Researcher: The target is a phosphopantetheine-binding protein from Actinomycetes. The site spans helices and loops, mixing hydrophobic side chains with polar and acidic ones, and the binder is an antibody Fv.

Target sequence: MDISPPPTEHELRAVIAPALGIEPALIEPDANLVLLGLSSLEIMRLVSRWRKARVPVQFDELVAAPTLNGWLAHFASLAPAVPGDAGAV

Starting design: VH: EVQLVQSGAEVKKPGASVKVSCKASGYSDRPHIDHWVRQAPGQGLEWIGGINTKTGKTFYRRKFQGRVTMTADTSTSTVYMELSSLRSEDTAVYYCARLVFGWPEQPVYWGQGTLVTVSS VL: DVQVTQSPSSLSASVGDRVTITCRSSQSDLDGIAYKYLSWYLHKPGKAPQLLIYEVSKRASGVPDRFSGSGSGTDFTLTISSLQPEDFATYYCQQQYKLGQTFGQGTKVEIK

This is the structural model for those sequences.
Amino acid sequence: MDISPPPTEHELRAVIAPALGIEPALIEPDANLVLLGLSSLEIMRLVSRWRKARVPVQFDELVAAPTLNGWLAHFASLAPAVPGDAGAV
Amino acid sequence: EVQLVQSGAEVKKPGASVKVSCKASGYSDRPHIDHWVRQAPGQGLEWIGGINTKTGKTFYRRKFQGRVTMTADTSTSTVYMELSSLRSEDTAVYYCARLVFGWPEQPVYWGQGTLVTVSS
Amino acid sequence: DVQVTQSPSSLSASVGDRVTITCRSSQSDLDGIAYKYLSWYLHKPGKAPQLLIYEVSKRASGVPDRFSGSGSGTDFTLTISSLQPEDFATYYCQQQYKLGQTFGQGTKVEIK
């Protein structure tokens, strides 16, 4: 059961920005990435790349909430619980 | 919320150019694209193109490429659509529309329209 | 370019009637998420267009619940469950794809 850590926000901005043709910092976190110009083909390519890197991302989840924040939330849901989080004070 | 106010009606001769302005007021820091749509007499709505004022990128319907230029003045919160080489079939009401790309909602704000009449 | 075809081009109806307008997007590529971005507008002479439905079935803020949208793939429907006097207008579907927009040719709903 070996999955890789999901991308950070910085890494996510870096892979999305070229497809949108804008600077990574200009991606507003709640902007609809598809309406900004991110195609389904580009999303499928990213999903394929992440799955090959053992990040179990779901295409349907990315399309359902097509924002930087929505994608980060989906990626957070894929991470296993950090040891000690349940017992931390 | 956002209000879009357009410049007044224009009367032009064939071959001239027209530049319509669209000034935004109110709270508008969310991601958006400003579009231009027209309706000629007896015709439906026709999309012309749009501009992302944050990035400066423009995109035009192929029919209008070479004749349309969209620009923005961010200091006055105003976008412009200029149509050149006017013909009688360019007579229409021209609307600006701001499409805000907030998820899950998709608010759209429309200007009041600008009548452009092209007559000899 | 994406083509969008509405049916009918016009109809006559009475207050209280159920009205159904259809829209077909003739997109040939396999970008299935583009079909999600289908909207319906109401337009009256002398007024700006008014968004009724976005993302196929979501009502815009302030739009009465007698307006509903449905559909999938390339076929979409706007339904007005009980037509009111203020609903006599021209209705347009609009498809967004690759930053561009395409409007249907419109459906004029007239009083009978």

Modeller: Every structure and outcome here is a computed prediction, and none is a measurement. Antibody residues carry H: or L: for the heavy or light chain, numbered sequentially along each, and unprefixed residues belong to the target. Each step is compared with the incumbent, the best design so far. At first that is the starting design, which has no reliable placement on the target.

Researcher: Does H:Pro31 to Val, in CDR-H1, make a tighter or a looser binder?

Modeller: Neither; predicted affinity is about the same, so proline stays. Valine frees the backbone from proline's ring, but neither version settles on the target well enough to compare contacts.

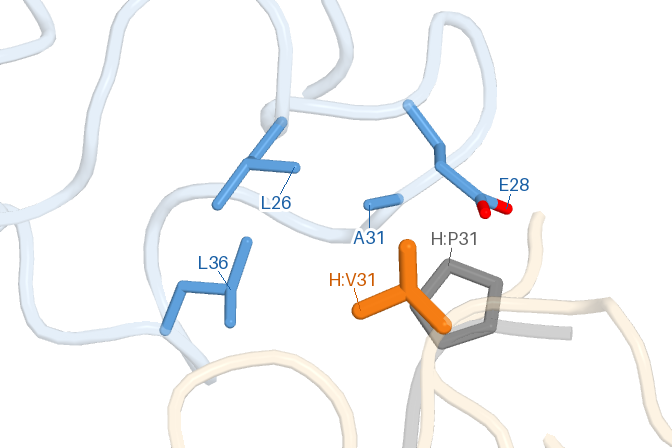
H:Pro31 to Val, with the old side chain gray, the new one orange, and target Leu26, Glu28, Ala31 and Leu36 blue. Throughout, dashed lines are the polar contacts of just the one model drawn; the discussion ignores those that don't recur across predictions.

Researcher: Would H:Pro31 to Glu, together with L:Tyr37 to Trp in CDR-L1, make the binder better?

Modeller: Probably not; the prediction looks worse, and neither is kept. One adds a negative charge and the other enlarges an aromatic ring. The pose remains uncertain, and their effects cannot be separated.

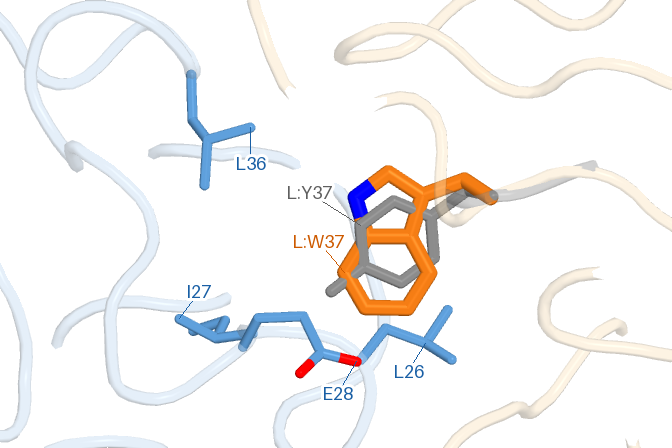
L:Tyr37 to Trp near target Leu26, Ile27, Glu28 and Leu36, with the old binder laid onto the new pose.

Researcher: How should L:Ile33 to Leu with L:Tyr37 to Gly, both in CDR-L1, affect complex formation?

Modeller: It is predicted to be disfavoured, so the incumbent stands. The pair moves a hydrocarbon branch and removes an entire aromatic side chain. Either could matter, and there are no dependable contacts to decide between them.

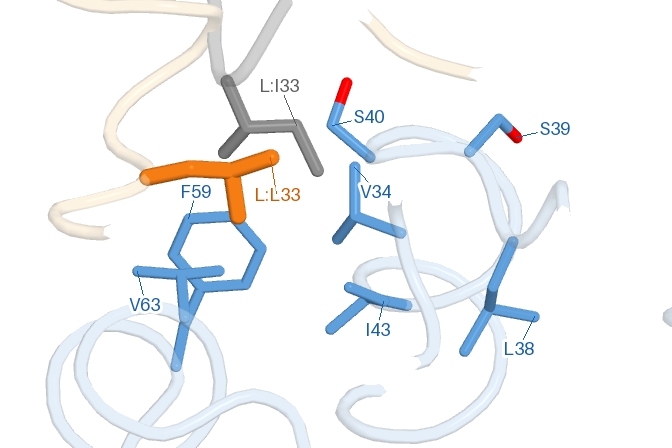
L:Ile33 to Leu among target residues including Val34, Ser40, Phe59 and Val63.

Researcher: Is binding lost with L:Tyr37 to Thr alone?

Modeller: Yes, predicted binding declines, and tyrosine stays. Threonine offers a hydroxyl on a much shorter side chain. I infer that tyrosine's reach or ring matters, though neither pose is firm enough to show why.

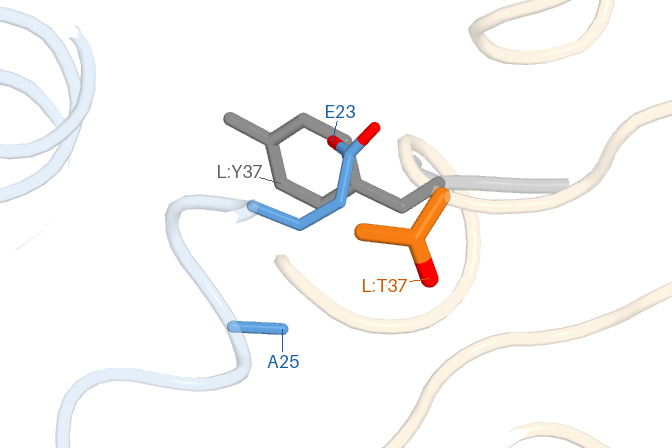
L:Tyr37 to Thr near target Glu23 and Ala25, with the old binder overlaid on the new pose.

Researcher: Is the variant with L:Leu30 to Asn, also in CDR-L1, tighter or looser than the incumbent?

Modeller: Neither; modelled affinity roughly matches, and leucine is retained. This variant can be placed on the target, but its asparagine only grazes Ser40 and Met44, which may be too little contact to help.

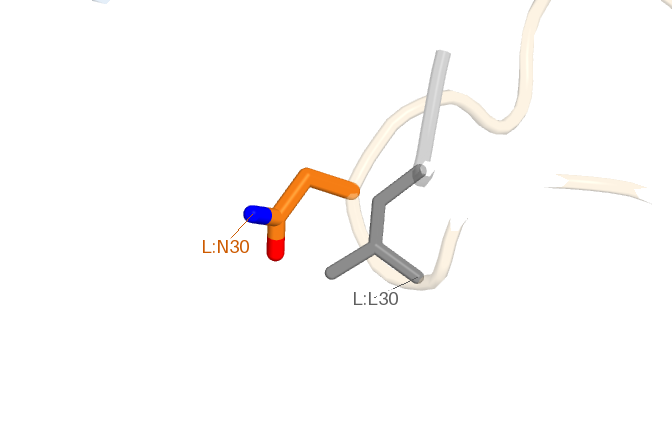
L:Leu30 to Asn, with no target residue close enough to draw.

Researcher: Would L:Asp31 to Trp plus L:Ile33 to Ser be an improvement?

Modeller: Probably not; it is computed to be worse, and both are dropped. CDR-L1 trades a small acid for a bulky ring and a hydrophobic side chain for a small polar one. Without a trustworthy pose, the cause stays open.

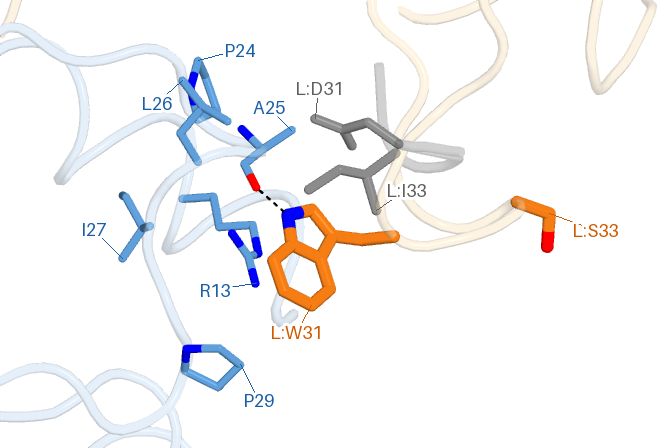
L:Asp31 to Trp and L:Ile33 to Ser near target residues including Arg13, Pro24 and Ile27, with the old binder overlaid on the new pose.

Researcher: What does L:Tyr37 to Arg do to complex formation?

Modeller: The prediction disfavours it, so tyrosine remains. Contacts are again unresolved. Arginine is long and can donate hydrogen bonds, yet it falls short as threonine does, suggesting that polarity and length cannot replace the phenol ring.

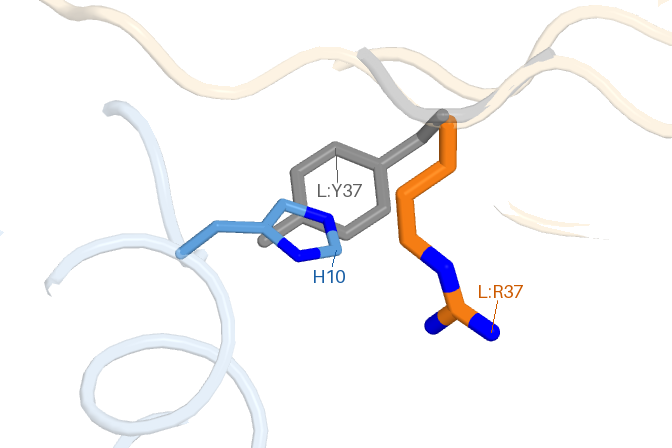
L:Tyr37 to Arg near target His10, with the old binder overlaid on the new pose.

Researcher: Does binding fall with L:Ile33 to Gly?

Modeller: Yes, it is expected to decline, and isoleucine stays. Glycine removes hydrophobic surface and makes the loop more flexible. Both are plausible costs, although the placement is too uncertain to confirm either.

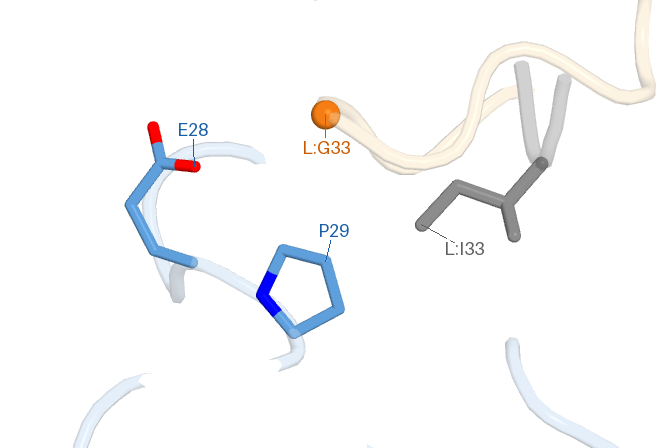
L:Ile33 to Gly near target Glu28 and Pro29, with the old binder overlaid on the new pose.

Researcher: Does L:Gly32 to Ile, next door in CDR-L1, tighten or loosen binding?

Modeller: It tightens predicted binding, and this variant becomes the incumbent. The antibody now has a defined pose, yet the isoleucine makes no consistent contact with the target. Direct contacts therefore don't explain the gain. A branched residue replacing glycine may restrict the loop to a useful shape.

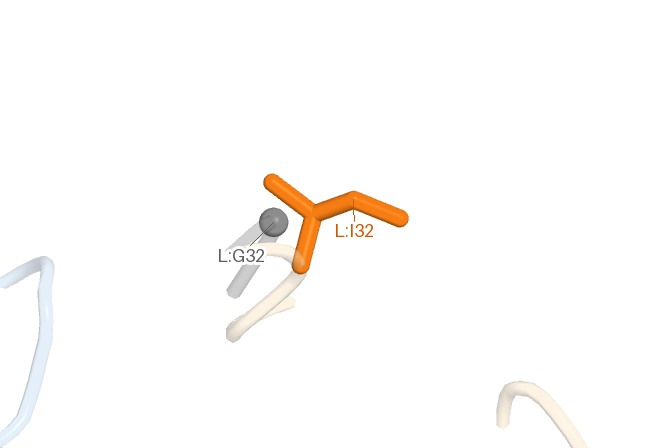
L:Gly32 to Ile, with no target residue near enough to show.

Researcher: Would H:Gly102 to Val, in CDR-H3, make the binder better?

Modeller: Probably, yes; the prediction improves, and valine is carried forward. Like glycine, it only brushes Asp30, while H:Lys54 loses its packing against Glu28. The contacts offer no clear reason, so loop stiffening is again only an inference.

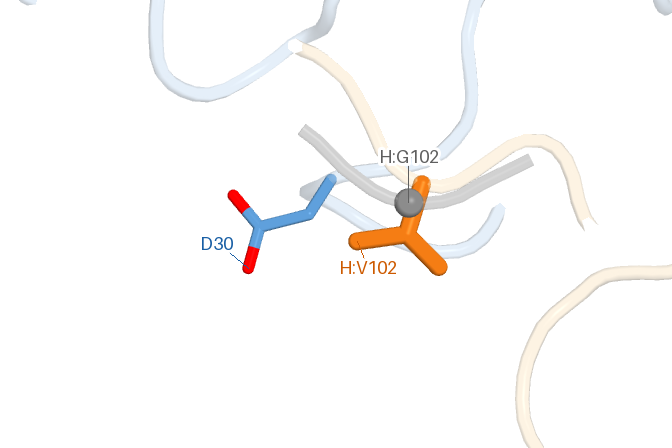
H:Gly102 to Val beside target Asp30.

Researcher: What is the expected effect of H:Val102 to Trp on complex formation?

Modeller: It is predicted to be disfavoured, so valine holds. Tryptophan rests against Asp30, which valine hardly reaches, but a large ring may be a poor neighbour for a carboxylate that prefers water. Since valine also beats glycine, compact branching seems to suit this position.

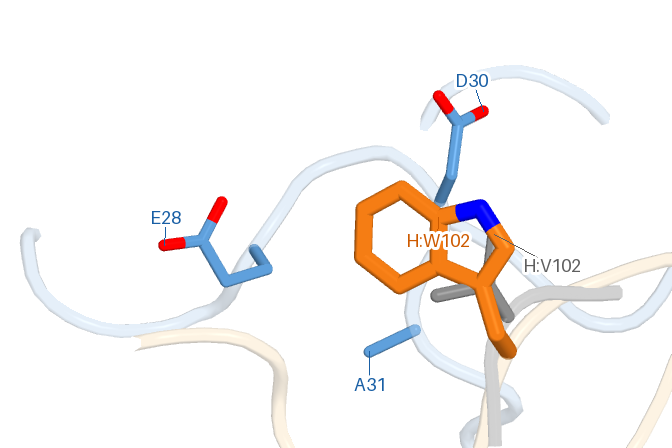
H:Val102 to Trp near target Glu28, Asp30 and Ala31.

Researcher: Is binding lost with L:Tyr37 to Phe?

Modeller: Yes, modelled binding declines, and tyrosine is kept. Phenylalanine still lies against Asn32, Val34 and Leu35, but it lacks tyrosine's hydrogen bond to Asn32. H:Lys54 also loses contact with Leu26. Taken with threonine and arginine, this suggests that the position needs both a ring for the hydrophobic surface and a hydroxyl for the polar partner.

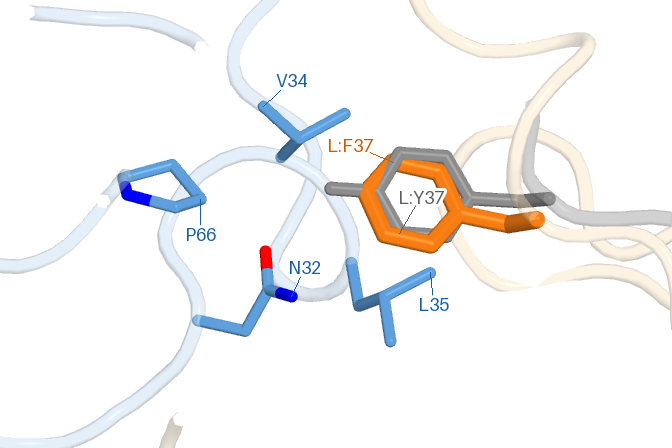
L:Tyr37 to Phe beside target Asn32, Val34, Leu35 and Pro66.

Researcher: With H:Thr55 to Ala in CDR-H2 and H:Phe101 to Leu in CDR-H3, is binding tighter or looser?

Modeller: Tighter, by prediction, and both join the incumbent. Alanine contacts Ile22 as threonine does. Leucine keeps the backbone-to-backbone hydrogen bond with Asn32 and the packing against Leu35 and Leu36, but gives up Ala31.

Elsewhere, H:Trp103 loses its backbone bond to Asp30, L:Tyr37 its packing against Asn32, and L:Gln96 its contact with Leu35. These losses don't account for a gain. Smaller side chains may fit the hydrophobic surface more easily, but neither mutation can be credited alone.

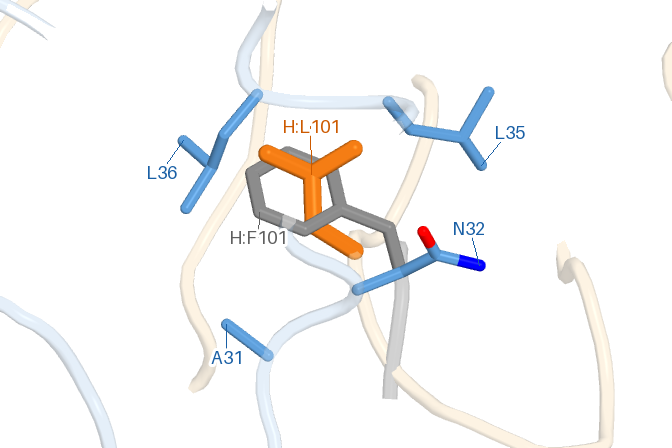
H:Phe101 to Leu beside target Ala31, Asn32, Leu35 and Leu36.

Researcher: Would H:Lys57 to Arg in CDR-H2, with L:Leu99 to Tyr in CDR-L3, improve the design?

Modeller: Probably not; it looks worse in the prediction, and both are set aside. Arginine keeps lysine's contact with Gly21 and adds a hydrogen bond to the Leu20 backbone. However, leucine sits against Leu36 and Gly37, whereas tyrosine only skims those two and Leu35. Packing against Leu35 also passes from H:Gln106 to L:Gln96. The rigid ring may fit poorly, though the pair does not isolate it.

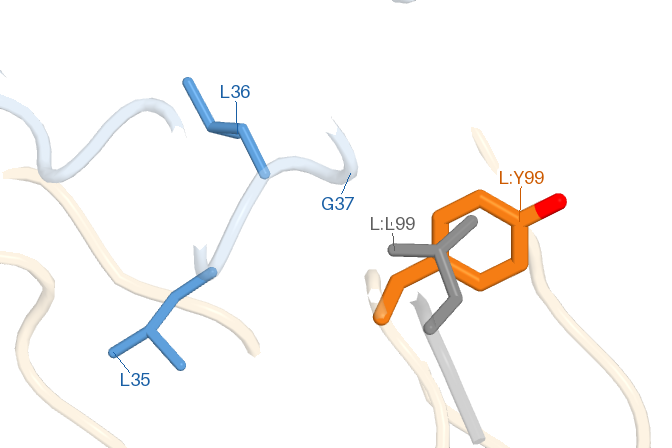
L:Leu99 to Tyr near target Leu35, Leu36 and Gly37.

Researcher: How should complex formation respond to H:Pro31 to Leu?

Modeller: It is predicted to be favoured, and leucine is adopted. Proline contacts Glu28 and Ala31, while leucine reaches Leu36 and hydrogen-bonds to Glu28 through its backbone, plausibly using the amide hydrogen that proline lacks. H:Arg30 gains salt bridges to Glu28 and Asp30, and H:Trp103 regains its backbone bond with Asp30, although H:Lys54 loses its salt bridge to Glu28.

Valine also has that amide hydrogen and makes little difference in the starting design. Leucine's longer reach may matter, or the benefit may depend on the intervening mutations.

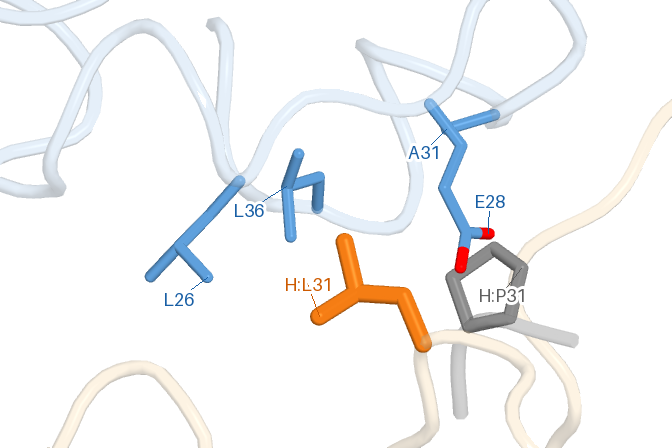
H:Pro31 to Leu near target Leu26, Glu28, Ala31 and Leu36.

Researcher: Does binding drop with H:Trp103 to Tyr, in CDR-H3?

Modeller: No, it is predicted to be preserved, and the incumbent keeps tryptophan. Both residues bond backbone to backbone with Asp30 and lie against Asn32, Ala65, Pro66 and Thr67. Tyrosine adds a hydrogen bond to the Ala64 backbone without evident benefit, so either ring seems able to cover this patch.

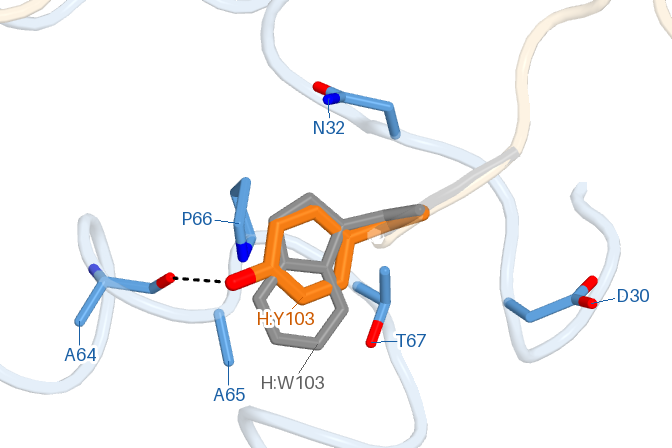
H:Trp103 to Tyr beside target Asp30, Asn32, Ala64, Ala65, Pro66 and Thr67.

Researcher: Does H:Arg30 to Asn, in CDR-H1, give a tighter or a looser binder?

Modeller: Neither; computed affinity is about level, and arginine stays. The salt bridges to Glu28 and Asp30 disappear, leaving a glancing contact with Glu28. They may contribute little overall, since pairing charges also costs them favourable interactions with water.

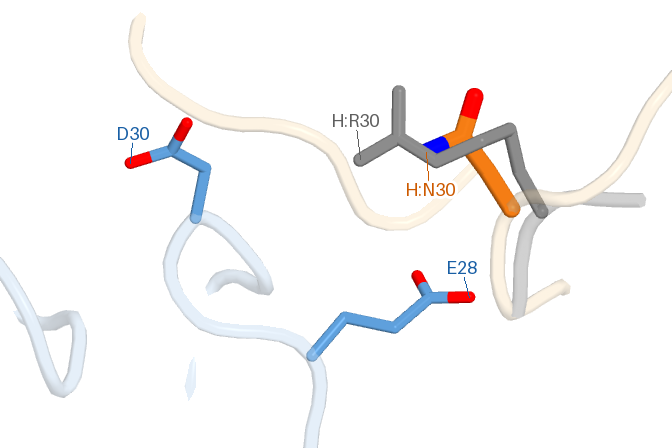
H:Arg30 to Asn near target Glu28 and Asp30.

Researcher: Which design ranks highest overall?

Modeller: The one carrying L:Gly32 to Ile, H:Gly102 to Val, H:Thr55 to Ala, H:Phe101 to Leu and H:Pro31 to Leu. It is predicted to be far better than the start, with a confidently modelled interface.

Its sequence is: VH: EVQLVQSGAEVKKPGASVKVSCKASGYSDRLHIDHWVRQAPGQGLEWIGGINTKAGKTFYRRKFQGRVTMTADTSTSTVYMELSSLRSEDTAVYYCARLVLVWPEQPVYWGQGTLVTVSS VL: DVQVTQSPSSLSASVGDRVTITCRSSQSDLDIIAYKYLSWYLHKPGKAPQLLIYEVSKRASGVPDRFSGSGSGTDFTLTISSLQPEDFATYYCQQQYKLGQTFGQGTKVEIK

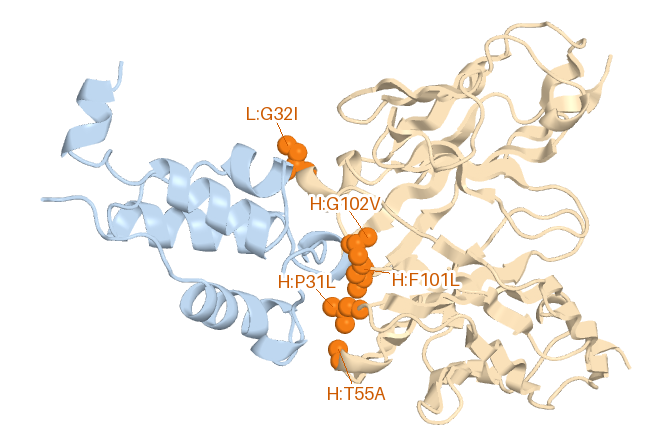
The whole final complex, with the target pale blue, the binder pale orange and the side chains that differ from the start as orange spheres.

Researcher: What does this target want from a binder?

Modeller: The predictions favour moderately sized hydrophobic side chains around Leu35 and Leu36, supplied by H:Leu31, H:Leu101 and L:Leu99. Beside them, H:Leu31, H:Leu101 and H:Trp103 use their backbones to hydrogen-bond with Glu28, Asn32 and Asp30, respectively. L:Tyr37 appears to need both ring and hydroxyl, whereas H:103 accepts tryptophan or tyrosine.

In the final model, L:Ile33 sits against Val34, Ser40, Phe59 and Val63, L:Asp31 hydrogen-bonds to Ser40, and L:Ile32 now reaches Met44. Branched aliphatic residues are favoured over glycine at L:32, L:33 and H:102, perhaps partly for loop shape, while the salt bridges of H:Arg30 look dispensable. The predictions argue against replacing L:Tyr37, stripping the side chain from L:Ile33 or placing tryptophan at H:102. Large rings at L:31 and L:99 are also suspect, though that evidence comes only from paired mutations.